User: The target is phosphopantetheine adenylyltransferase from Mycoplasma capricolum subsp. capricolum.

Target sequence: MKIAIYPGSFNPFHKGHLNILKKAILLFDKVYVVVSKNVNKSLDPDLQSRVENIKNLIKDFSNVEIIINENKLTTTIAKELNACFIIRGLRSQADFEYEIKYYDGFKSLDPNIEVVYFISDYDKRSLSSTILREIEFYKK

Starting minibinder sequence: SLTEEERQMLILKGFIDRMPQDDPGLAKIAMKGFKEYEKRFNAAKSRSAQRKVVDELKEFLRSF

Backbone model:
């Protein structure tokens, strides 16, 4: 059984993330979308809305489950879920350069984990959670 | 050229520097801890002592 995790803060989860998730579910028997809680705050007021947004977007996928990560490293969560694979997305050359160095860390901490990279479709590559949060801020 | 212990310290620093996208709160804790291990690594007087620091840093990160 091939189990993967798709980790992130997902603040918010957007069509770019969904594009990657749709590719991953073709390869894996189970995908856990791992939503990170902000451990620097006593509360994370956006967490519930982030989780509900993801639930609405994935409701038709039978092999996807949401996990809340409160304070664990990505490799720890993968090990606890019996997931040998971490899913990442690539939108740009800058993402690729970032991800290679992050990959070296994943392998250093757990050599039994593999990282699977999906290239975003070209029409999804301009999406970012930061830009979407800025749009919401200026909606008034 | 870098020794293996030096390479591991750079890899682990690079990993921690990249945690904020996924784990922003945990990234702050990890970087604070890294600075203490880095001080010990720089003070270490043998490859064996450097390896021990690297191993302990890995265990620190795995403890999350």
């Amino acid at each position: 059984m091939k189990i993967a995790i798709y980790p992130g803060s997902f603040n918010p989860f957007h069509k770019g993330h969904l594009n990657i998730l749709k590719k991953a579910i073709l390869l894996f028997d189970k995908v856990y979308v791992v939503v990170s809680k902000n451990v620097n705050k006593s509360l994370d007021p956006d967490l519930q809305s982030r989780v509900e947004n993801i639930k609405n977007l994935i409701k038709d996928f039978s092999n996807v489950e949401i996990i809340i990560n409160e304070n664990k490293l990505t490799t720890t969560i993968a090990k606890e879920l019996n997931a040998c694979f971490i899913i990442r997305g690539l939108r740009s050359q800058a993402d690729f350069e970032y991800e290679i160095k992050y990959y070296d860390g994943f392998k250093s901490l757990d050599p039994n984990i593999e990282v699977v990279y999906f290239i975003s479709d070209y029409d999804k590559r301009s999406l970012s959670s930061t830009i979407l949060r800025e749009i919401e801020f200026y909606k008034k | 050229s870098l020794t293996e212990e030096e390479r591991q310290m750079l890899i682990l620093k690079g990993f921690i520097d990249r945690m904020p996208q996924d784990d922003p709160g945990l990234a702050k804790i990890a970087m604070k801890g890294f600075k203490e291990y880095e001080k010990r690594f720089n003070a270490a007087k043998s490859r064996s002592a450097q390896r021990k620091v690297v191993d302990e840093l890995k265990e620190f990160l795995r403890s999350f």

All structures and binding outcomes here are computed predictions, not experimental measurements.

What does p.Leu26His do to the binder?

Advisor: It is predicted to be deleterious. Leu26, in the binder's second helix, rests against target Asn71, Lys72 and Leu73. Histidine adds a hydrogen bond to the Asn71 backbone but loses Leu73, which suggests that the nonpolar contact is worth more. The starting design remains the incumbent.

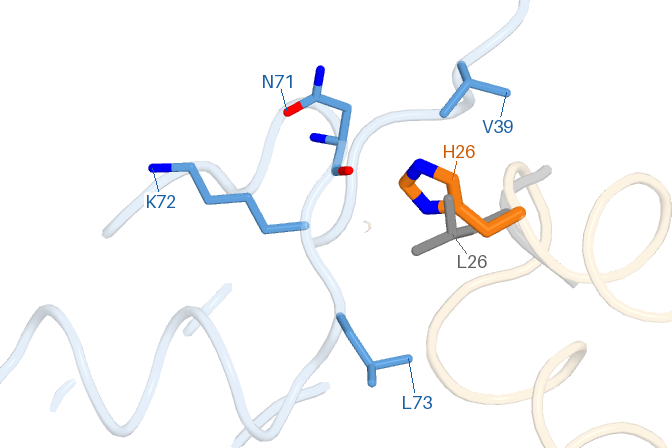
Binder p.Leu26His, with the old side chain gray, the new one orange, and target Val39, Asn71, Lys72 and Leu73 blue. Throughout, dashed lines are the polar contacts of just the one model drawn; the description keeps to bonds found in a majority of the models.

User: What about p.Gln21Arg, in the first helix?

Advisor: This candidate is favored by the calculation and becomes the incumbent. Glutamine only grazes the target. Arginine forms a salt bridge with target Asp95, lies against Tyr98 and hydrogen bonds through its backbone to Ser9. These gains appear to outweigh the nearby positive charge of target Arg91.

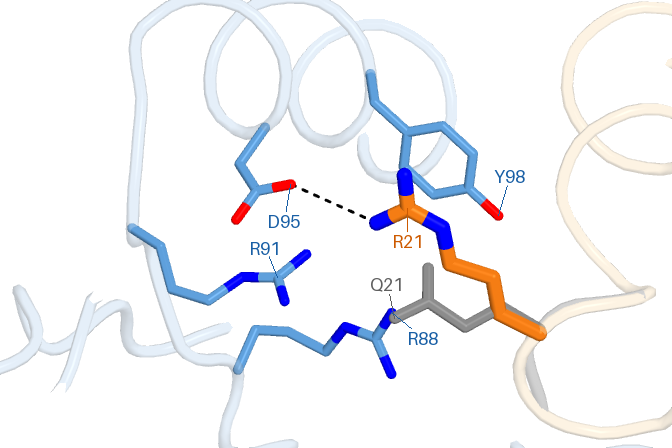
Binder p.Gln21Arg with target Arg88, Arg91, Asp95 and Tyr98.

User: How does p.Arg18Lys + p.Leu26Gln fare?

Advisor: It is strongly disfavored, and no reliable binding arrangement emerges. In the incumbent, Arg18 of the first helix lies against target Tyr98, Lys101 and Tyr102 and hydrogen bonds with Tyr98, while binder Leu26 touches target Asn71 and Lys72. Either mutation could be responsible.

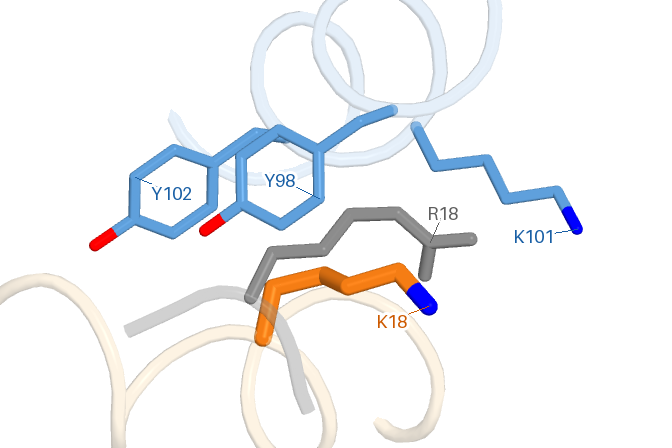
Binder p.Arg18Lys with target Tyr98, Lys101 and Tyr102.

User: And p.Arg18Glu + p.Ile29Glu?

Advisor: That candidate is predicted to bind more weakly. Binder Glu18 gains a salt bridge to target Lys101, but gives up the Tyr102 contact and the hydrogen bonding with Tyr98. Binder position 29, in the second helix, has no lasting contact either way. The new charge pair seems insufficient compensation, though the mutations' effects cannot be separated.

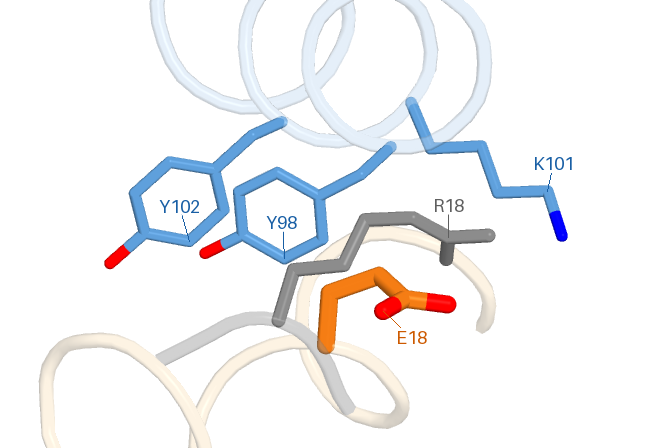
Binder p.Arg18Glu beside target Tyr98, Lys101 and Tyr102.

User: What happens with p.Arg18Asp alone?

Advisor: The predicted effect is strongly negative. Aspartate still touches target Tyr98 and Tyr102, but neither contacts Lys101 nor hydrogen bonds with Tyr98. Nearby, binder Asp22 loses its hydrogen bonds to target Ser36 and Tyr102. Arginine's reach and hydrogen bonding probably suit this patch better than a short acid does.

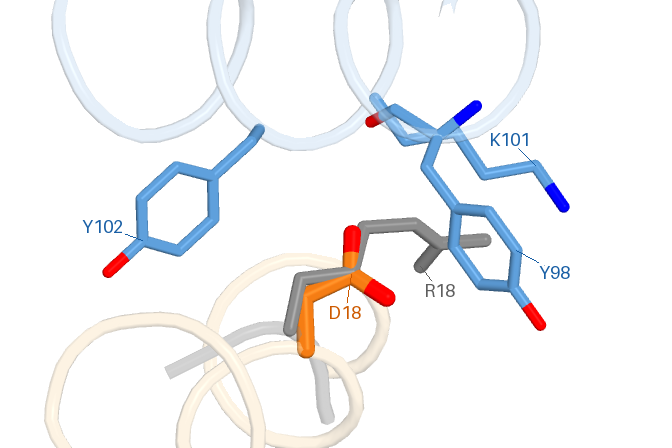
Binder p.Arg18Asp with target Tyr98, Lys101 and Tyr102.

User: What does p.Phe64Gln do at the binder's C terminus?

Advisor: It is predicted to stabilize the complex, and it is carried forward. Phenylalanine leans on target Leu73, whereas glutamine only brushes Asn71 and Lys72. Binder Leu61 now meets target Leu73, and the backbone of binder Arg62 hydrogen bonds to target Thr76. The benefit may therefore come from how the third helix settles.

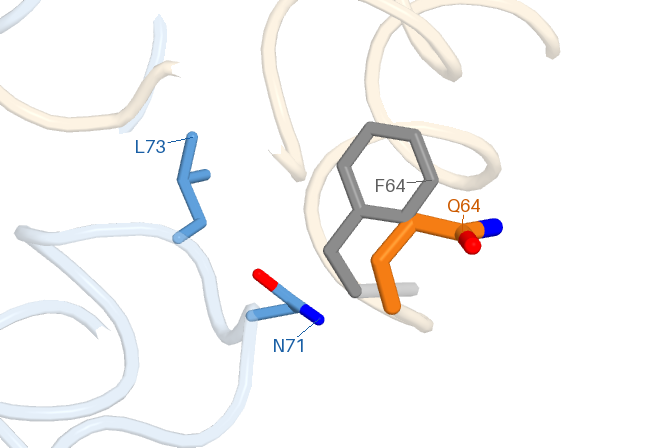
Binder p.Phe64Gln with target Asn71 and Leu73.

User: How does p.Arg18Gln + p.Gly25Ser compare with that incumbent?

Advisor: It is predicted to bind much more weakly. Binder Gln18 keeps arginine's contacts, and Ser25, in the second helix, gains one with target Val39, so the mutated sites do not explain the result. Losses elsewhere may matter: binder Arg21 and Asp23 no longer hydrogen bond to target Ser9 and Ser36, respectively.

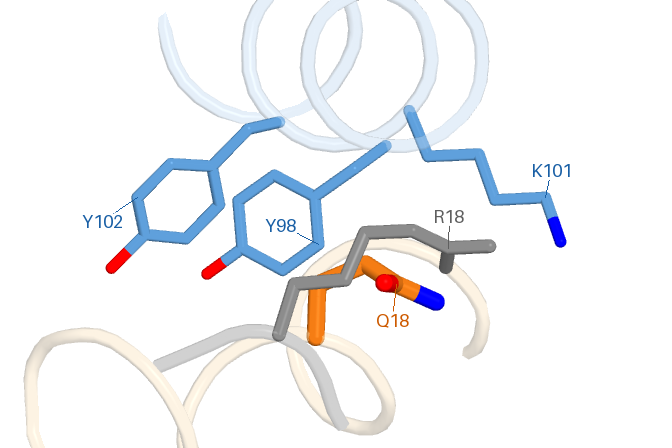
Binder p.Arg18Gln near target Tyr98, Lys101 and Tyr102.

User: And aromatic rings at those positions, p.Arg18Trp + p.Gly25Phe?

Advisor: The calculation strongly disfavors them. Tryptophan trades target Lys101 for Glu99, and phenylalanine reaches Val39, Asn40 and Asn71. However, binder Arg21 loses target Asp95 and Tyr98, and binder Asp23 loses its hydrogen bond to target Thr74. The added bulk may make its contacts at the neighbors' expense.

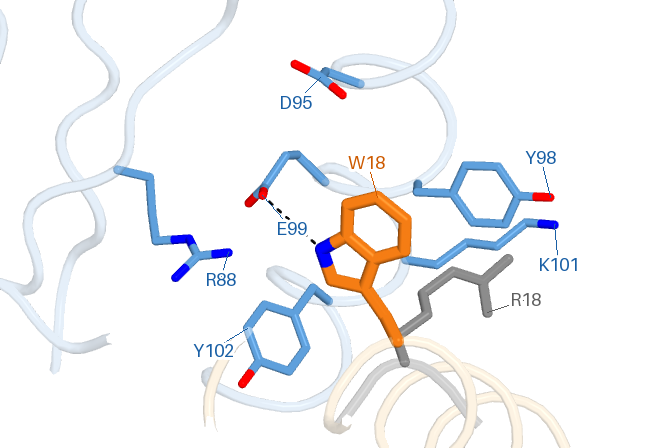
Binder p.Arg18Trp with target Arg88, Asp95, Tyr98, Glu99, Lys101 and Tyr102.

User: What about p.Leu12Met + p.Phe15Lys, in the first helix?

Advisor: The pair is predicted to be highly deleterious, and the binder cannot be placed with confidence. In the incumbent, Leu12 touches target Leu109, and binder Phe15 nestles among target Leu73, Tyr102, Gly105, Phe106 and Leu109. Putting a charge into that largely nonpolar site is the likely problem, although the methionine may contribute.

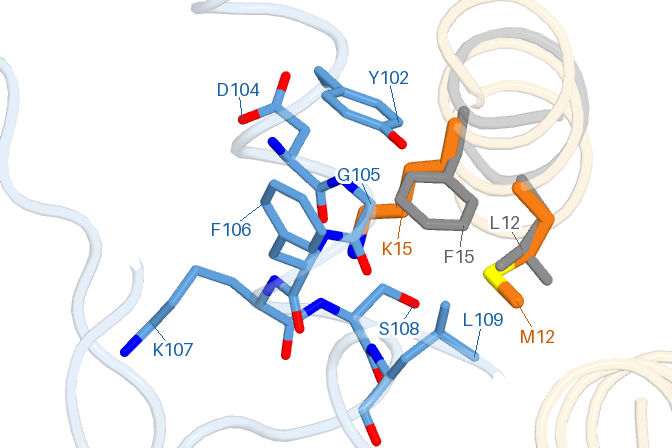
Binder p.Leu12Met + p.Phe15Lys, overlaid on the earlier design's pose, with target Tyr102, Gly105, Phe106, Leu109 and their neighbors.

User: What is the outcome for p.Ile11Tyr + p.Gln64Tyr?

Advisor: This is predicted to destabilize the complex greatly. Binder Tyr11, in the first helix, keeps isoleucine's contact with target Asp104 and adds Ser108, while the backbone of binder Tyr64 bonds to target Thr76. Yet binder Leu61 leaves target Leu73, and binder Asp23 loses its hydrogen bonds to target Ser36 and Thr74, which may cost more than the rings provide.

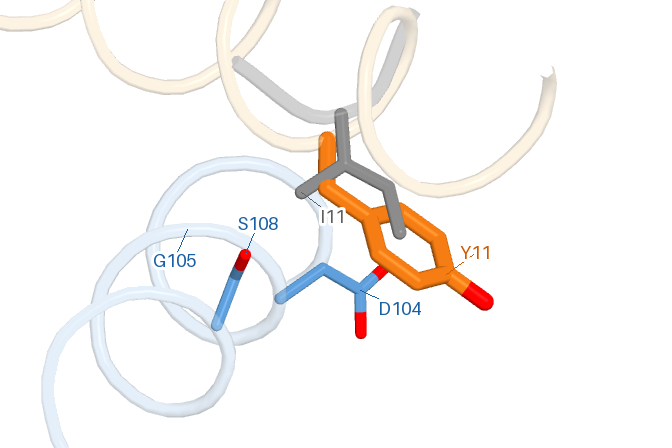
Binder p.Ile11Tyr with target Asp104, Gly105 and Ser108.

User: How about p.Lys28Arg, in the second helix?

Advisor: It is predicted to be neutral, so the incumbent stays. Lysine skims target Asn40 and arginine skims Val39, consistent with a conservative swap at the edge of the interface.

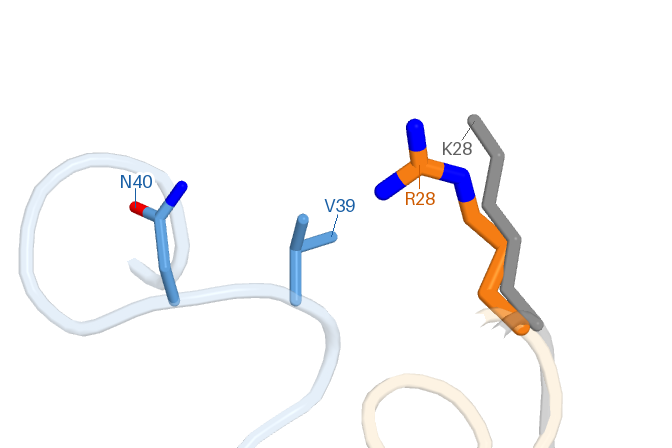
Binder p.Lys28Arg with target Val39 and Asn40.

User: What does p.Arg18Tyr + p.Asp22Phe do?

Advisor: Its predicted effect is large and negative. Binder Asp22, at the end of the first helix, forms a salt bridge with target Arg88 and uses its backbone to bond with Ser9 and Ser36. Phenylalanine replaces these polar links with packing against target Arg88, Tyr98, Glu99 and Tyr102. Binder Tyr18 lacks arginine's contact with target Tyr102, and binder Arg21 loses its salt bridge too. Lost charge pairing is a plausible cause, but neither mutation is isolated.

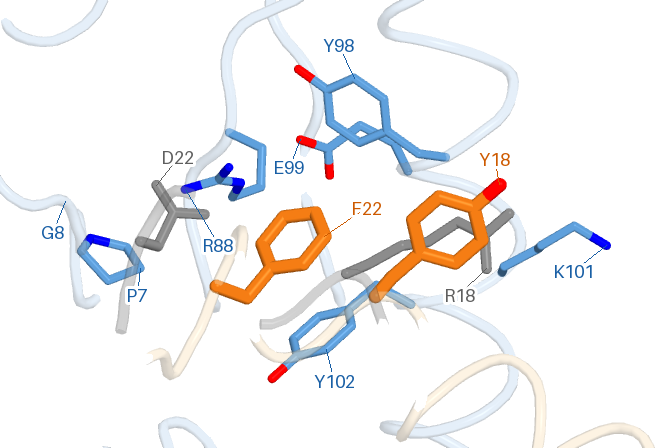
Binder p.Arg18Tyr + p.Asp22Phe with target Pro7, Gly8, Arg88, Tyr98, Glu99, Lys101 and Tyr102.

User: And p.Ala49Glu, in the third helix?

Advisor: Predicted binding is essentially unchanged, and the mutation is not kept. Neither side chain makes sustained contact with the target, so the new charge presumably has little to act on.

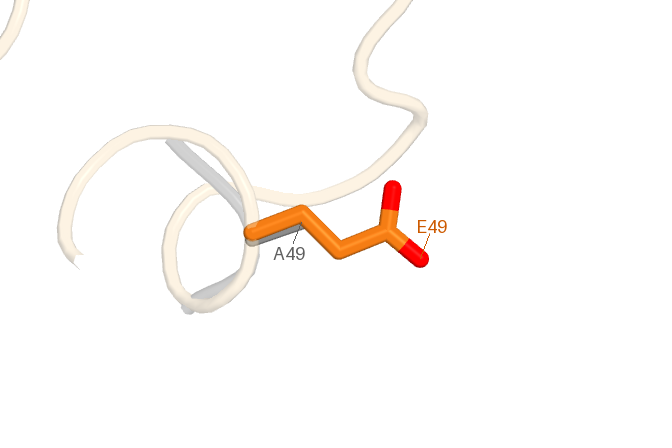
Binder p.Ala49Glu, with no target residue near enough to draw.

User: What about p.Leu61Arg, farther along that helix?

Advisor: It is heavily disfavored by the calculation. Binder Leu61 sits against target Leu73 and Leu109, and with arginine there is no dependable model of the complex. Those leucines probably need a nonpolar partner, since they cannot satisfy a charged group.

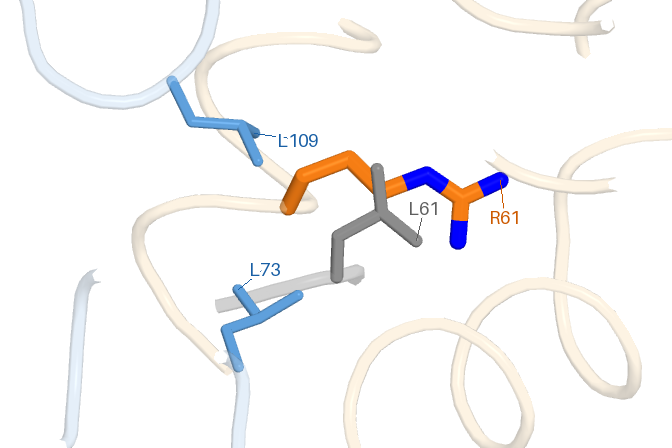
Binder p.Leu61Arg with target Leu73 and Leu109.

User: How does p.Asp23Asn + p.Met31Arg fare?

Advisor: This candidate is predicted to bind more tightly and takes over as the incumbent. In the loop after the binder's first helix, Asp23 hydrogen bonds to target Ser36 and Thr74, whereas asparagine bonds to Asn69 and the Lys72 backbone. An amide can donate as well as accept hydrogen bonds, which may allow the switch. Binder Asp22 also gains packing and a hydrogen bond with target Tyr102. Binder position 31, in the second helix, has no persistent contact before or after, but the credit belongs to the pair.

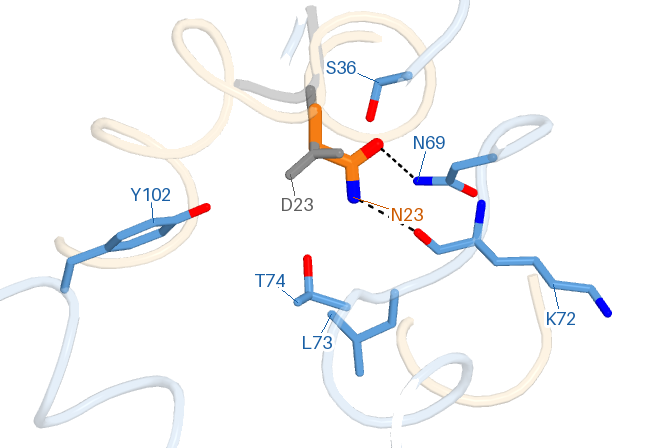
Binder p.Asp23Asn with target Ser36, Asn69, Lys72, Leu73, Thr74 and Tyr102.

User: What happens with p.Pro24Leu + p.Lys28Ser?

Advisor: The combination is predicted to destabilize the complex substantially. Binder position 24 makes only glancing contact either way, and serine loses the contact that Lys28 now has with target Val39. Binder Arg21 also loses its links to target Ser9 and Asp95. Proline at the start of the second helix may hold the adjacent turn in shape.

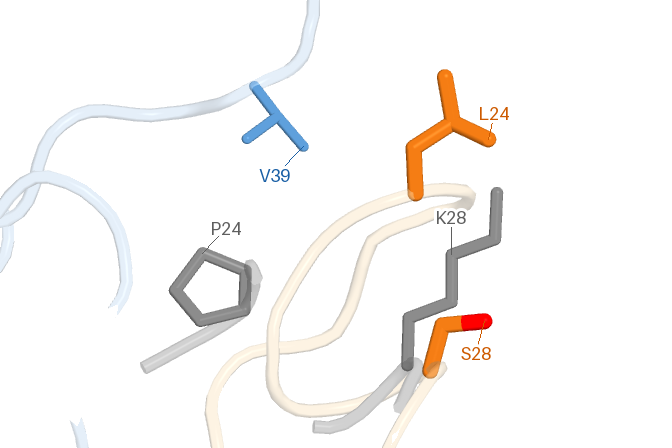
Binder p.Pro24Leu + p.Lys28Ser near target Val39, with the old binder superimposed on the new pose.

User: And p.Lys28Gly alone?

Advisor: The predicted effect is neutral, and the incumbent stands. Glycine gives up the contact with target Val39 at no evident cost. That points toward the proline replacement as the previous candidate's problem, although serine itself is not examined alone.

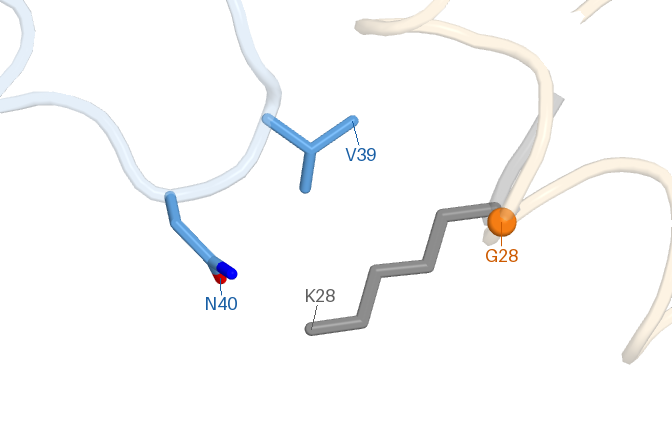
Binder p.Lys28Gly with target Val39 and Asn40.

User: Which design is best overall?

Advisor: It is the incumbent carrying p.Gln21Arg + p.Asp23Asn + p.Met31Arg + p.Phe64Gln. It is predicted to bind far more tightly than the starting design, and its interface is modelled with confidence.

Its sequence is: SLTEEERQMLILKGFIDRMPRDNPGLAKIARKGFKEYEKRFNAAKSRSAQRKVVDELKEFLRSQ

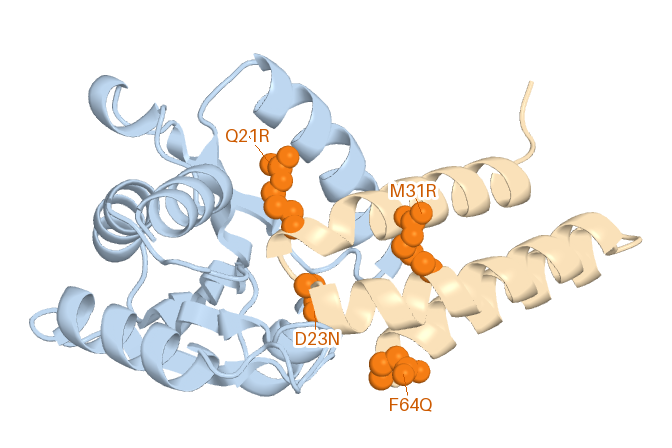
The whole final complex, with the target pale blue, the binder pale orange and the side chains changed from the start as orange spheres.

User: What does this target want from a binder?

Advisor: The predictions favor nonpolar side chains against the target surface around Leu73, Phe106 and Leu109, supplied by the binder's aromatic Phe15 together with Leu12 and Leu61. Beside that patch, they favor a polar network: binder Arg18 along target Tyr98, Lys101 and Tyr102, binder Arg21 paired with target Asp95, and binder Asp22 paired with target Arg88. They also favor glutamine over phenylalanine at binder position 64, and the binder's Asn23 in combination with Arg31.

The predictions argue against positive charge at binder position 61 and probably 15, histidine at 26, and possibly the loss of Pro24. Every candidate replacing Arg18 is disfavored, though only aspartate is examined alone. Binder positions 28 and 49 tolerate the single mutations tried. Added aromatic bulk is best avoided where it disturbs the polar network at binder positions 21 to 23, even when it brings new contacts.